Substitutions in a nanobody against ribosomal protein uL23

The nanobody studied here covered a mixed surface on large ribosomal subunit protein uL23 from Pelotomaculum thermopropionicum. A strand bearing basic side chains lay beside a hydrophobic patch formed partly by a helix, and a loop near the C terminus added both nonpolar and acidic residues. All structures and outcomes were computed rather than measured, so every effect on binding is a prediction.

Target sequence: MKDPRDILRKPVVTEKSTSLLQDNKYTFIVDPRANKTEIKEAVEKIFKVKVEKVNTMRVKGRIKRVRNIPGKTPDYKKAIVKLRQGDKIELFEGM

Starting nanobody: EVQLVESGGGLVQPGGSLTLSCAASGFTVSDYLMAWYRQAPGKKRELVAGIYKSGFTEYMDSVKGRFTISRDNAKNSVYLQMNSLRAEDTAVYYCARGSNFLLLSLRSVDSWGQGTLVTVSS

The two are predicted to dock like this:
């Protein structure tokens, strides 16, 4: 059993991911163990939309040295989710 | 009964630092999206920083590198460390709980604290 709240971790909002909004594509950080079907179902349930396609990529953590503390960032999985035409997710609204 | 109680505001010189605290009761902070908003006189309330249930964070551009949001699950509290403060940071700061764990949006806030005033002035 998979809790959609444990599958989607945060939206990714960068210049690149923002440009994908023109194609109705949304980018999320997801549980590395989640497969495309689980991601699709989570997005559909949480946002009440229909997903046409999910692409995923694994991003390895990097060894990172801040002046005082060495460490490695955790590995994560990124998902790009294309919604059915007419469906939208408002991740941030004007304030 | 959900409560959010902010503290730590005050008067500080430009370039100074403050730590804001938000003590939560009636729910577990790590189950929710938690955020800090601020409202300067005559302006609309705006997002400052958020921390997702997953632990990932988001910041408005003008505070990136100067402010850090964090939480302490043992104390059921959320913090905003504010460094290199500027006059433009003067505002009432509000702790907020999101109703949707992925949406950093005013419409998605279901609980507010009373606010704590931060004044940055020479």
């Amino acid at each position: 059993m998979k809790d959609p709240r444990d599958i989607l971790r945060k939206p990714v909002v960068t210049e690149k991911s923002t440009s994908l909004l023109q194609d109705n594509k949304y980018t999320f950080i997801v549980d590395p163990r989640a497969n495309k079907t689980e991601i699709k179902e989570a997005v559909e349930k949480i946002f009440k939309v229909k997903v046409e396609k999910v692409n995923t990529m694994r991003v390895k953590g990097r060894i990172k040295r801040v002046r005082n503390i060495p460490g490695k960032t955790p590995d994560y999985k990124k998902a790009i989710v294309k919604l059915r035409q007419g469906d939208k997710i408002e991740l941030f609204e004007g304030m | 009964e959900v409560q959010l109680v902010e503290s730590g505001g005050g008067l500080v010189q430009p370039g100074g630092s403050l730590t804001l605290s938000c003590a939560a009761s009636g729910f577990t902070v790590s189950d929710y999206l938690m955020a800090w908003y601020r409202q300067a006189p005559g302006k609309k309330r705006e997002l400052v920083a958020g921390i997702y249930k997953s632990g990932f964070t988001e910041y408005m551009d003008s505070v990136k590198g100067r402010f850090t949001i964090s939480r302490d699950n043992a104390k059921n509290s959320v913090y905003l460390q504010m460094n290199s403060l500027r006059a433009e940071d003067t505002a009432v700061y509000y702790c907020a709980r999101g109703s949707n764990f992925l949406l950093l949006s005013l419409r998605s806030v279901d609980s507010w604290g009373q606010g704590t005033l931060v004044t940055v002035s020479s």

Residues are numbered sequentially along each chain, without an antibody numbering scheme. The binder's CDR2 lay along target residues Arg5 to Pro11, while its CDR3 reached across target Ile46 and Phe47 to the loop from Leu91 to Glu93. Each design made one substitution in the baseline, the best design up to that point, beginning with the starting nanobody.

Tyr52Arg replaced a CDR2 tyrosine that rested against target Lys10 and Pro11. The resulting complex was predicted to be looser than with the baseline. No reliable bound arrangement emerged, so its contacts could not be read, although a positive charge beside target Lys10 would plausibly be unwelcome.

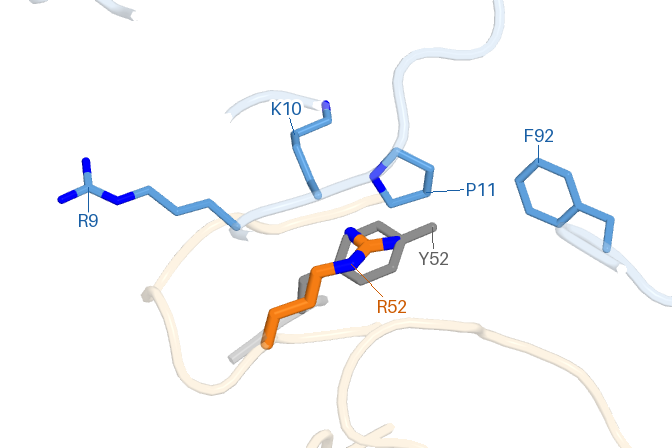
Tyr52Arg is shown with the old side chain in gray, the new one in orange, and target Arg9, Lys10, Pro11 and Phe92 in blue. Each close-up shows one of several predicted models, with close polar atoms joined by dashes; the text follows the consensus of the predictions, so the two can differ.

Asp31Ala removed a CDR1 carboxylate that had no consistent contact with the target. It was predicted to be a neutral change. Alanine made no lasting contact either, which probably explains the indifference. Elsewhere, target Glu93 lost its contacts with binder Arg107 and met binder Leu106 instead. Aspartate was retained.

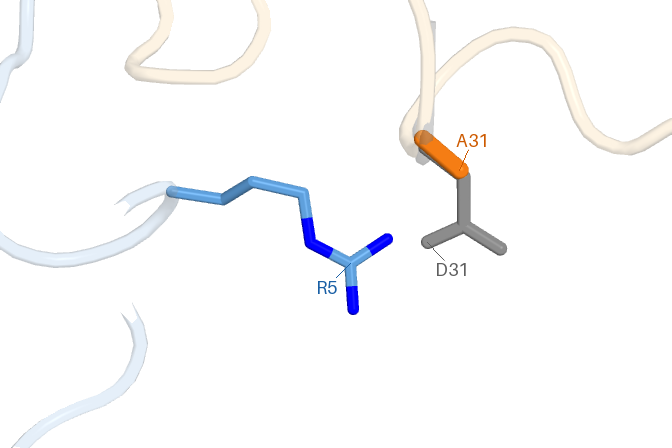
Asp31Ala is shown with target Arg5.

Tyr52Trp enlarged the binder ring lying on target Lys10 and Pro11. Relative to the baseline, it was predicted to disfavor complex formation. The binder could not be placed with confidence, but the result suggested that aromatic character alone was not enough here.

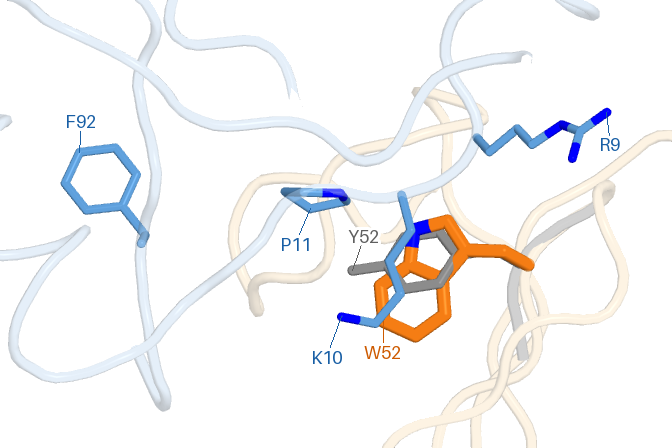
Tyr52Trp is shown with target Arg9, Lys10, Pro11 and Phe92.

Leu103Ile moved the branch point of a CDR3 side chain that touched target Phe47 and Leu91. The change was predicted to help greatly, and this design became the baseline. Isoleucine kept both partners, while neighboring binder Leu104 gained a backbone-to-backbone hydrogen bond with target Leu91 and binder Arg107 stopped packing against target Glu93. Residues branched at the beta carbon favor extended backbones, so isoleucine may have aligned the loop for that pairing.

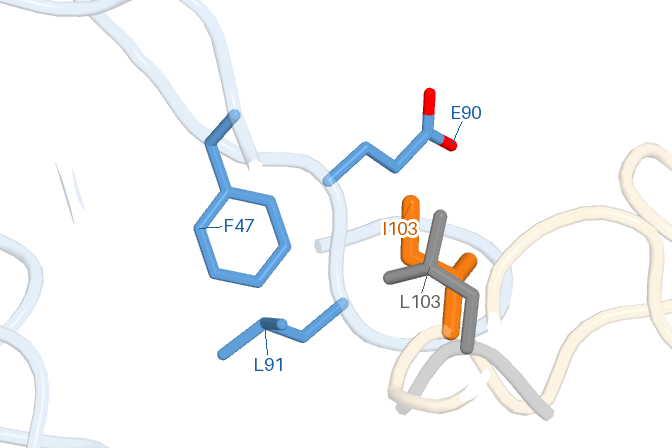
Leu103Ile is shown with target Phe47, Glu90 and Leu91.

Ser54Thr added a methyl group to a CDR2 serine that lay against target Arg9 and hydrogen-bonded to its backbone. The modeled complex was likely much looser than with the baseline. Threonine preserved both interactions, so the contacts did not explain the loss. The methyl may have been hard to accommodate so near the target backbone.

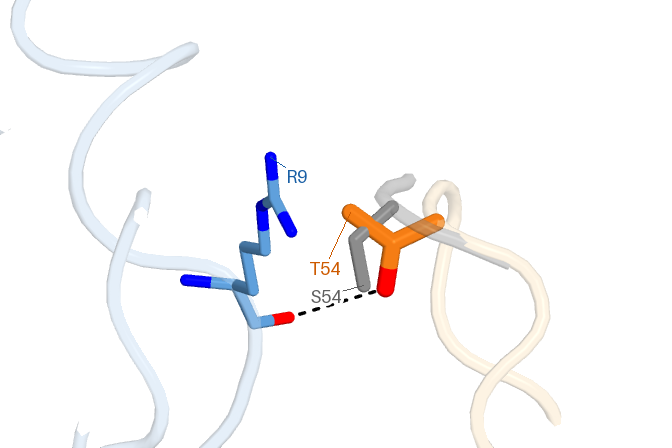
Ser54Thr is shown with target Arg9.

Lys53Arg altered a CDR2 lysine that formed a salt bridge with target Asp6 and touched the like-charged target Arg5. The predictions marked this design as probably a better binder, and it became the baseline. Arginine kept those contacts and added a hydrogen bond to the backbone of Arg5. Its broad guanidinium group offers more donors than lysine's amine, which may have let it engage both neighbors.

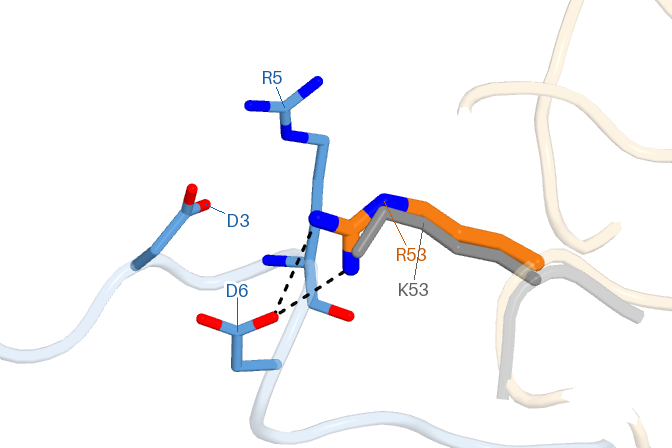
Lys53Arg is shown with target Asp3, Arg5 and Asp6.

Tyr52Leu put an aliphatic side chain where the binder's ring met target Lys10 and Pro11. Compared with the baseline, it was predicted to disfavor binding strongly. Leucine reached Lys10 but not Pro11. In CDR3, Ile103 lost target Phe47, and Leu104 lost both target Phe92 and its hydrogen bond with target Leu91. New contacts, from binder Leu102 to target Pro11 and from binder Glu58 and Leu104 to target Met95, apparently did not compensate. The tyrosine may therefore have helped seat both loops.

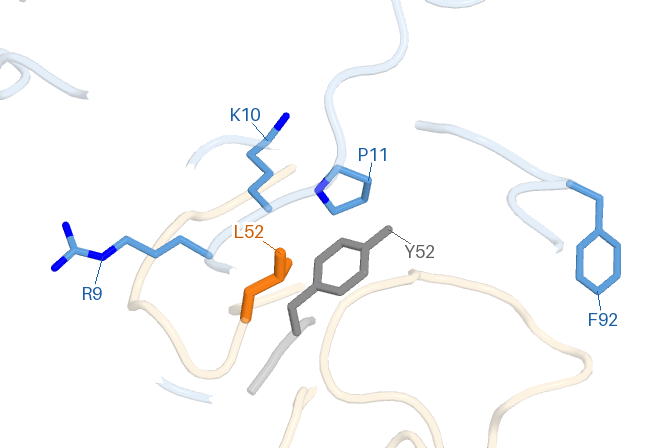
Tyr52Leu is shown with target Arg9, Lys10, Pro11 and Phe92.

Tyr52Asp exchanged the same ring on target Lys10 and Pro11 for a short acid. The change was computed to hurt badly, and it yielded no dependable pose. Any attraction to the lysine probably could not repay the loss of a broad packing surface.

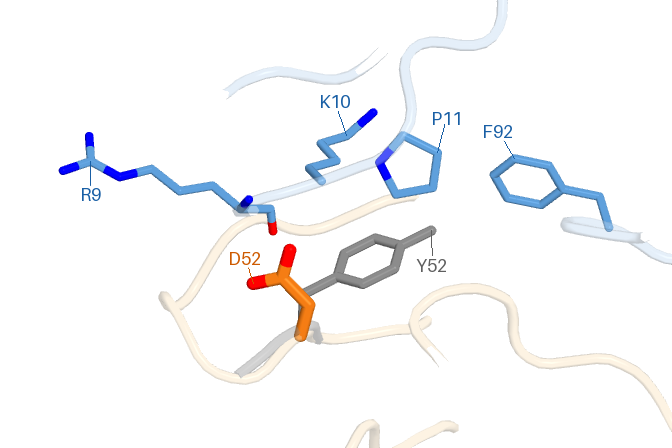
Tyr52Asp is shown laid onto the earlier design's pose, with target Arg9, Lys10, Pro11 and Phe92.

Arg107Tyr replaced a CDR3 arginine that, in this baseline, formed a salt bridge with target Glu90. The complex was expected to be looser as a result. Tyrosine leaned on target Glu93, but binder Ser105 and Leu106 lost their hydrogen bonds to that residue, and binder Leu104 left target Phe92. A positive charge likely helped hold this end of CDR3 against the acidic loop.

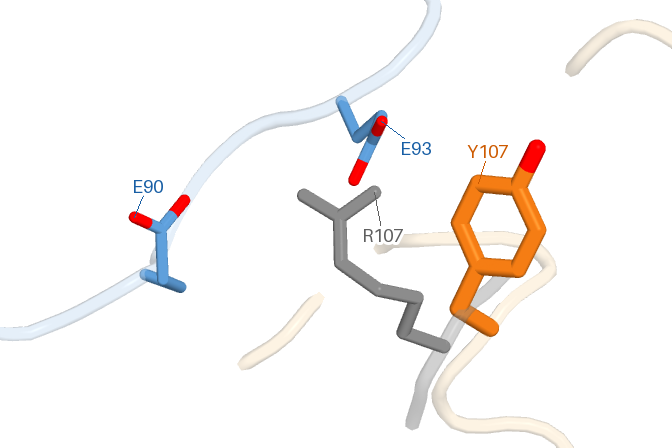
Arg107Tyr is shown with target Glu90 and Glu93.

Phe101Tyr added a hydroxyl to a CDR3 ring that contacted target Arg5 and Ile46. As modeled, it was probably neutral, and the baseline stood. Tyrosine kept only Arg5, while binder Arg53 lost its hydrogen bond to that residue's backbone and binder Ser105 parted from target Phe92. These losses apparently cost little.

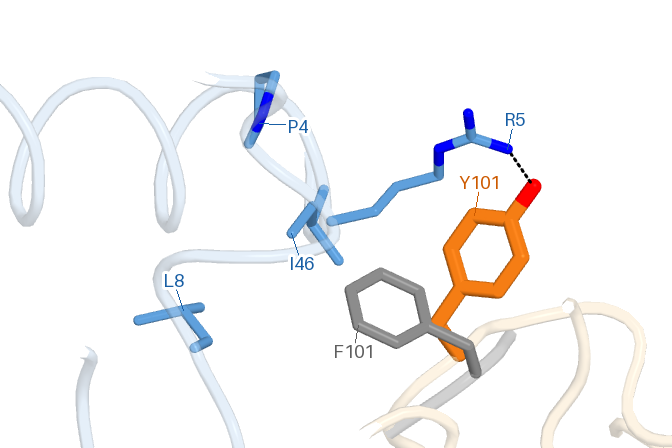
Phe101Tyr is shown with target Pro4, Arg5, Leu8 and Ile46.

Phe101Trp placed a larger ring at the same binder position, against target Arg5 and Ile46. Relative to the baseline, it was computed to disfavor complex formation. Tryptophan touched both residues, and binder Arg53 again lost its hydrogen bond. Because that loss had been tolerated with tyrosine, excess bulk was the likelier cause.

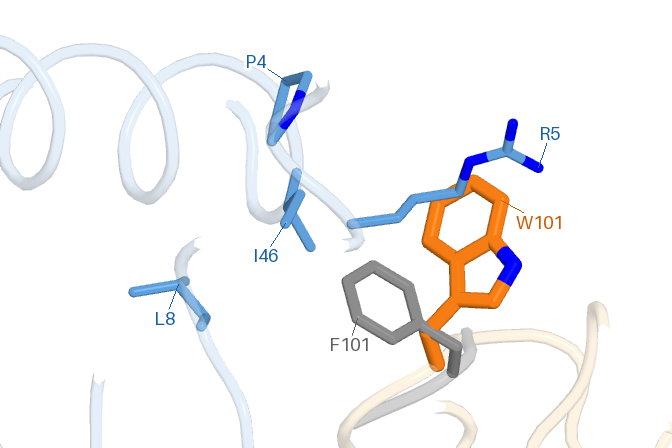
Phe101Trp is shown with target Pro4, Arg5, Leu8 and Ile46.

Ser54Gln lengthened the polar binder side chain that bonded to the backbone of target Arg9. The change was predicted to hurt severely. Glutamine still touched Arg9 but made no hydrogen bond to it, probably because its amide extended too far.

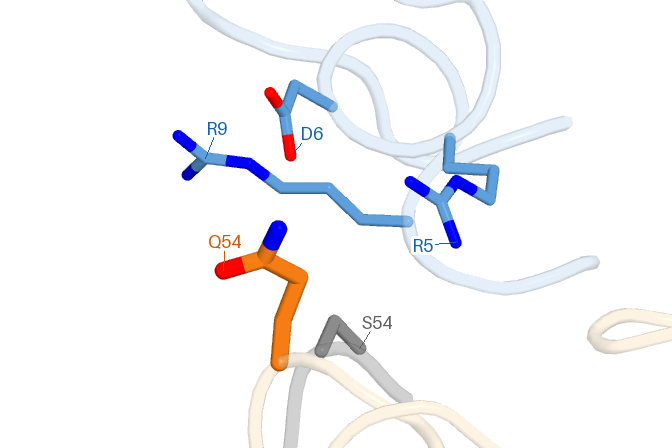
Ser54Gln is shown with target Arg5, Asp6 and Arg9.

Asn100Asp introduced a charge at a CDR3 residue that only grazed target Ile46 and Phe47. The complex was predicted to be looser than with the baseline. Aspartate had no persistent target contact, while binder Leu102 gained target Lys10 and binder Ser105 lost target Phe92. A carboxylate is costly to desolvate and cannot donate hydrogen bonds, either of which could have mattered beside this hydrophobic patch.

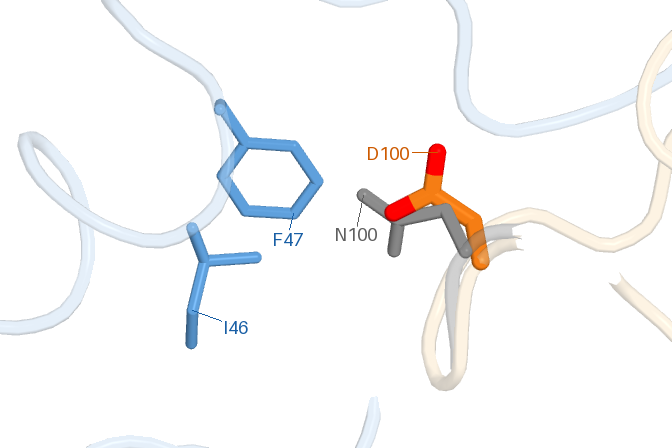
Asn100Asp is shown with target Ile46 and Phe47.

Tyr52Ala cut the binder side chain covering target Lys10 and Pro11 back to a methyl. The design was predicted to be a far worse binder. Its placement was uncertain, but since alanine adds neither charge nor bulk, the missing tyrosine ring was the simplest explanation.

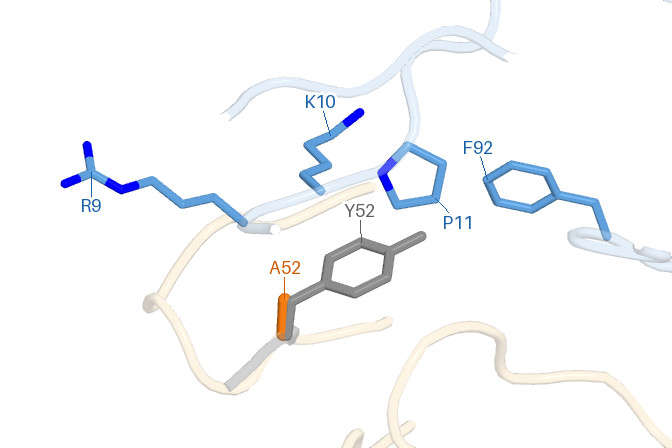
Tyr52Ala is shown laid onto the earlier design's pose, with target Arg9, Lys10, Pro11 and Phe92.

Ser54Met swapped the binder hydroxyl bonded to target Arg9 for a long nonpolar chain. Against the baseline, it was expected to disfavor binding strongly. Methionine lay against Arg9 without the hydrogen bond. Taken with threonine and glutamine, this suggested that the position needed both a donor and very little bulk.

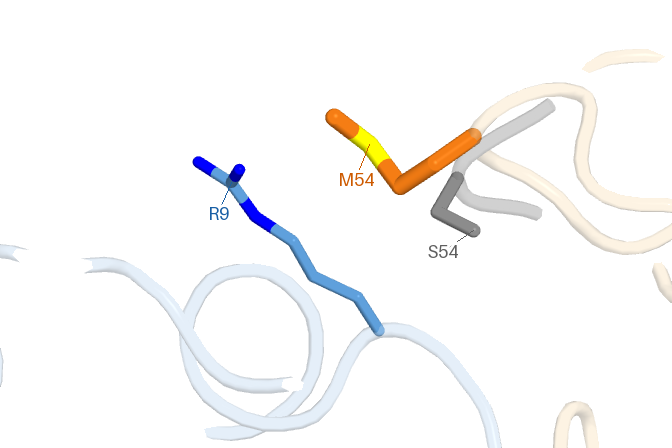
Ser54Met is shown with target Arg9.

Leu106Tyr changed a CDR3 residue whose backbone hydrogen-bonded to target Glu93. The substitution seemed to do essentially nothing to predicted binding and was not kept. The bond survived, although binder Ser105 lost contact with target Phe92. An interaction made through the backbone probably left some freedom in the side chain.

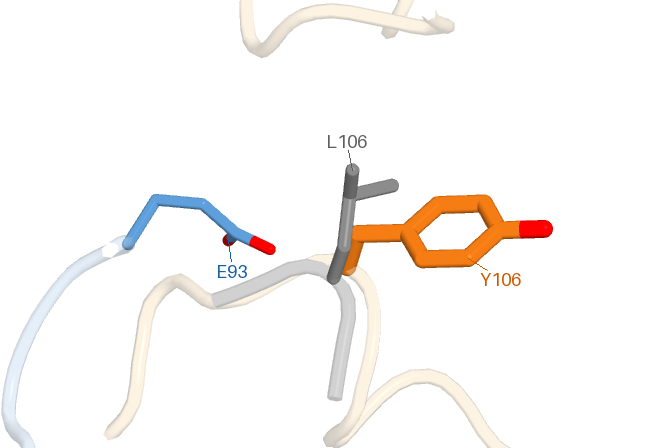
Leu106Tyr is shown with target Glu93.

Phe56Arg replaced a CDR2 ring that rested on target Arg9, Lys10 and Ile29. The complex was predicted to be much looser than with the baseline, and no trustworthy pose was obtained. Arginine probably sacrificed nonpolar packing while bringing positive charge toward two basic residues.

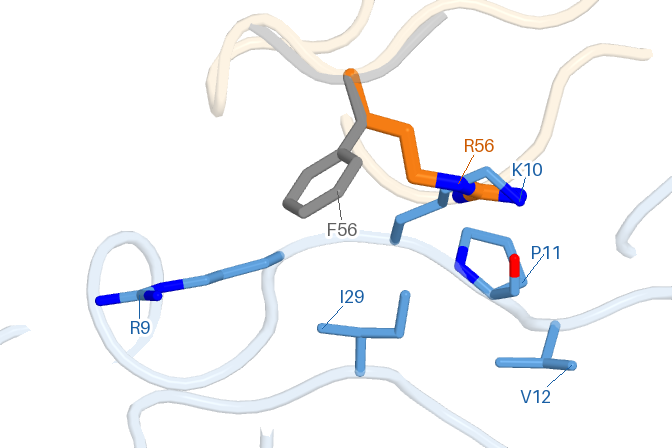
Phe56Arg is shown laid onto the earlier design's pose, with target Arg9, Lys10, Pro11, Val12 and Ile29.

Phe101Pro exchanged the CDR3 aromatic ring on target Arg5 and Ile46 for a small ring joined to the backbone. The design was predicted to be a better binder and became the baseline. Proline kept both partners, and binder Glu58 gained contact with target Phe92. Binder Arg53 lost its hydrogen bond to target Arg5, and binder Ser105 left Phe92. Proline may have stiffened the loop in a suitable shape while supplying enough packing, though the contacts alone did not establish this.

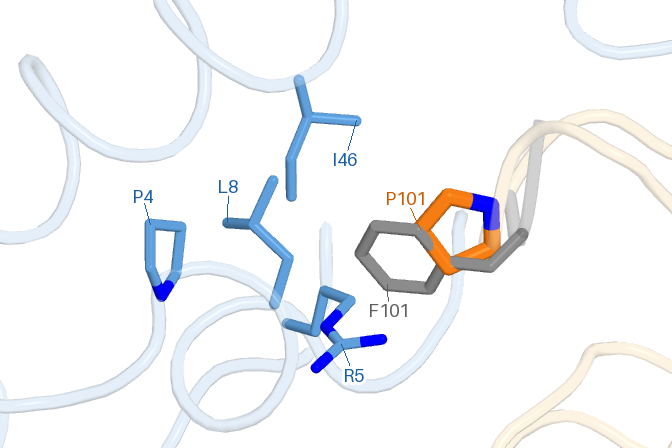
Phe101Pro is shown with target Pro4, Arg5, Leu8 and Ile46.

The highest-ranked design in the series carried Lys53Arg, Phe101Pro and Leu103Ile. It was predicted to bind far better than the starting nanobody, and its interface was modeled with confidence.

Final nanobody: EVQLVESGGGLVQPGGSLTLSCAASGFTVSDYLMAWYRQAPGKKRELVAGIYRSGFTEYMDSVKGRFTISRDNAKNSVYLQMNSLRAEDTAVYYCARGSNPLILSLRSVDSWGQGTLVTVSS

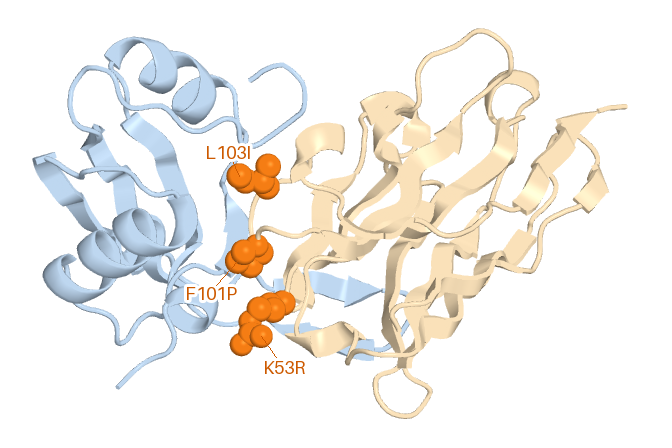
The whole final complex is shown with the target in pale blue, the binder in pale orange and the side chains that differ from the start as orange spheres.

Along the target's basic strand, the predictions favored aromatic packing and closely fitted polar groups from CDR2. Binder Tyr52 covered target Lys10 and Pro11, and binder Phe56 covered target Arg9, Lys10 and Ile29. A small serine at binder position 54 reached the backbone of target Arg9. Salt bridges joined binder Arg53 to target Asp6 and binder Glu58 to target Lys10, although Glu58 was never varied.

In CDR3, the predictions favored compact nonpolar side chains over the patch around target Ile46, Phe47 and Leu91, with proline at 101 and isoleucine at 103 flanking the unvaried Leu102. They preferred a neutral amide at binder position 100, which in the final model bonded to the backbone of target Ile46. The target's terminal loop was held by hydrogen bonds from binder residues 104 to 106 and a salt bridge from binder Arg107 to target Glu90. In the binder, the predictions argued against replacing Tyr52, enlarging Ser54, or placing arginine at 56, an acid at 100, tryptophan at 101 or tyrosine at 107.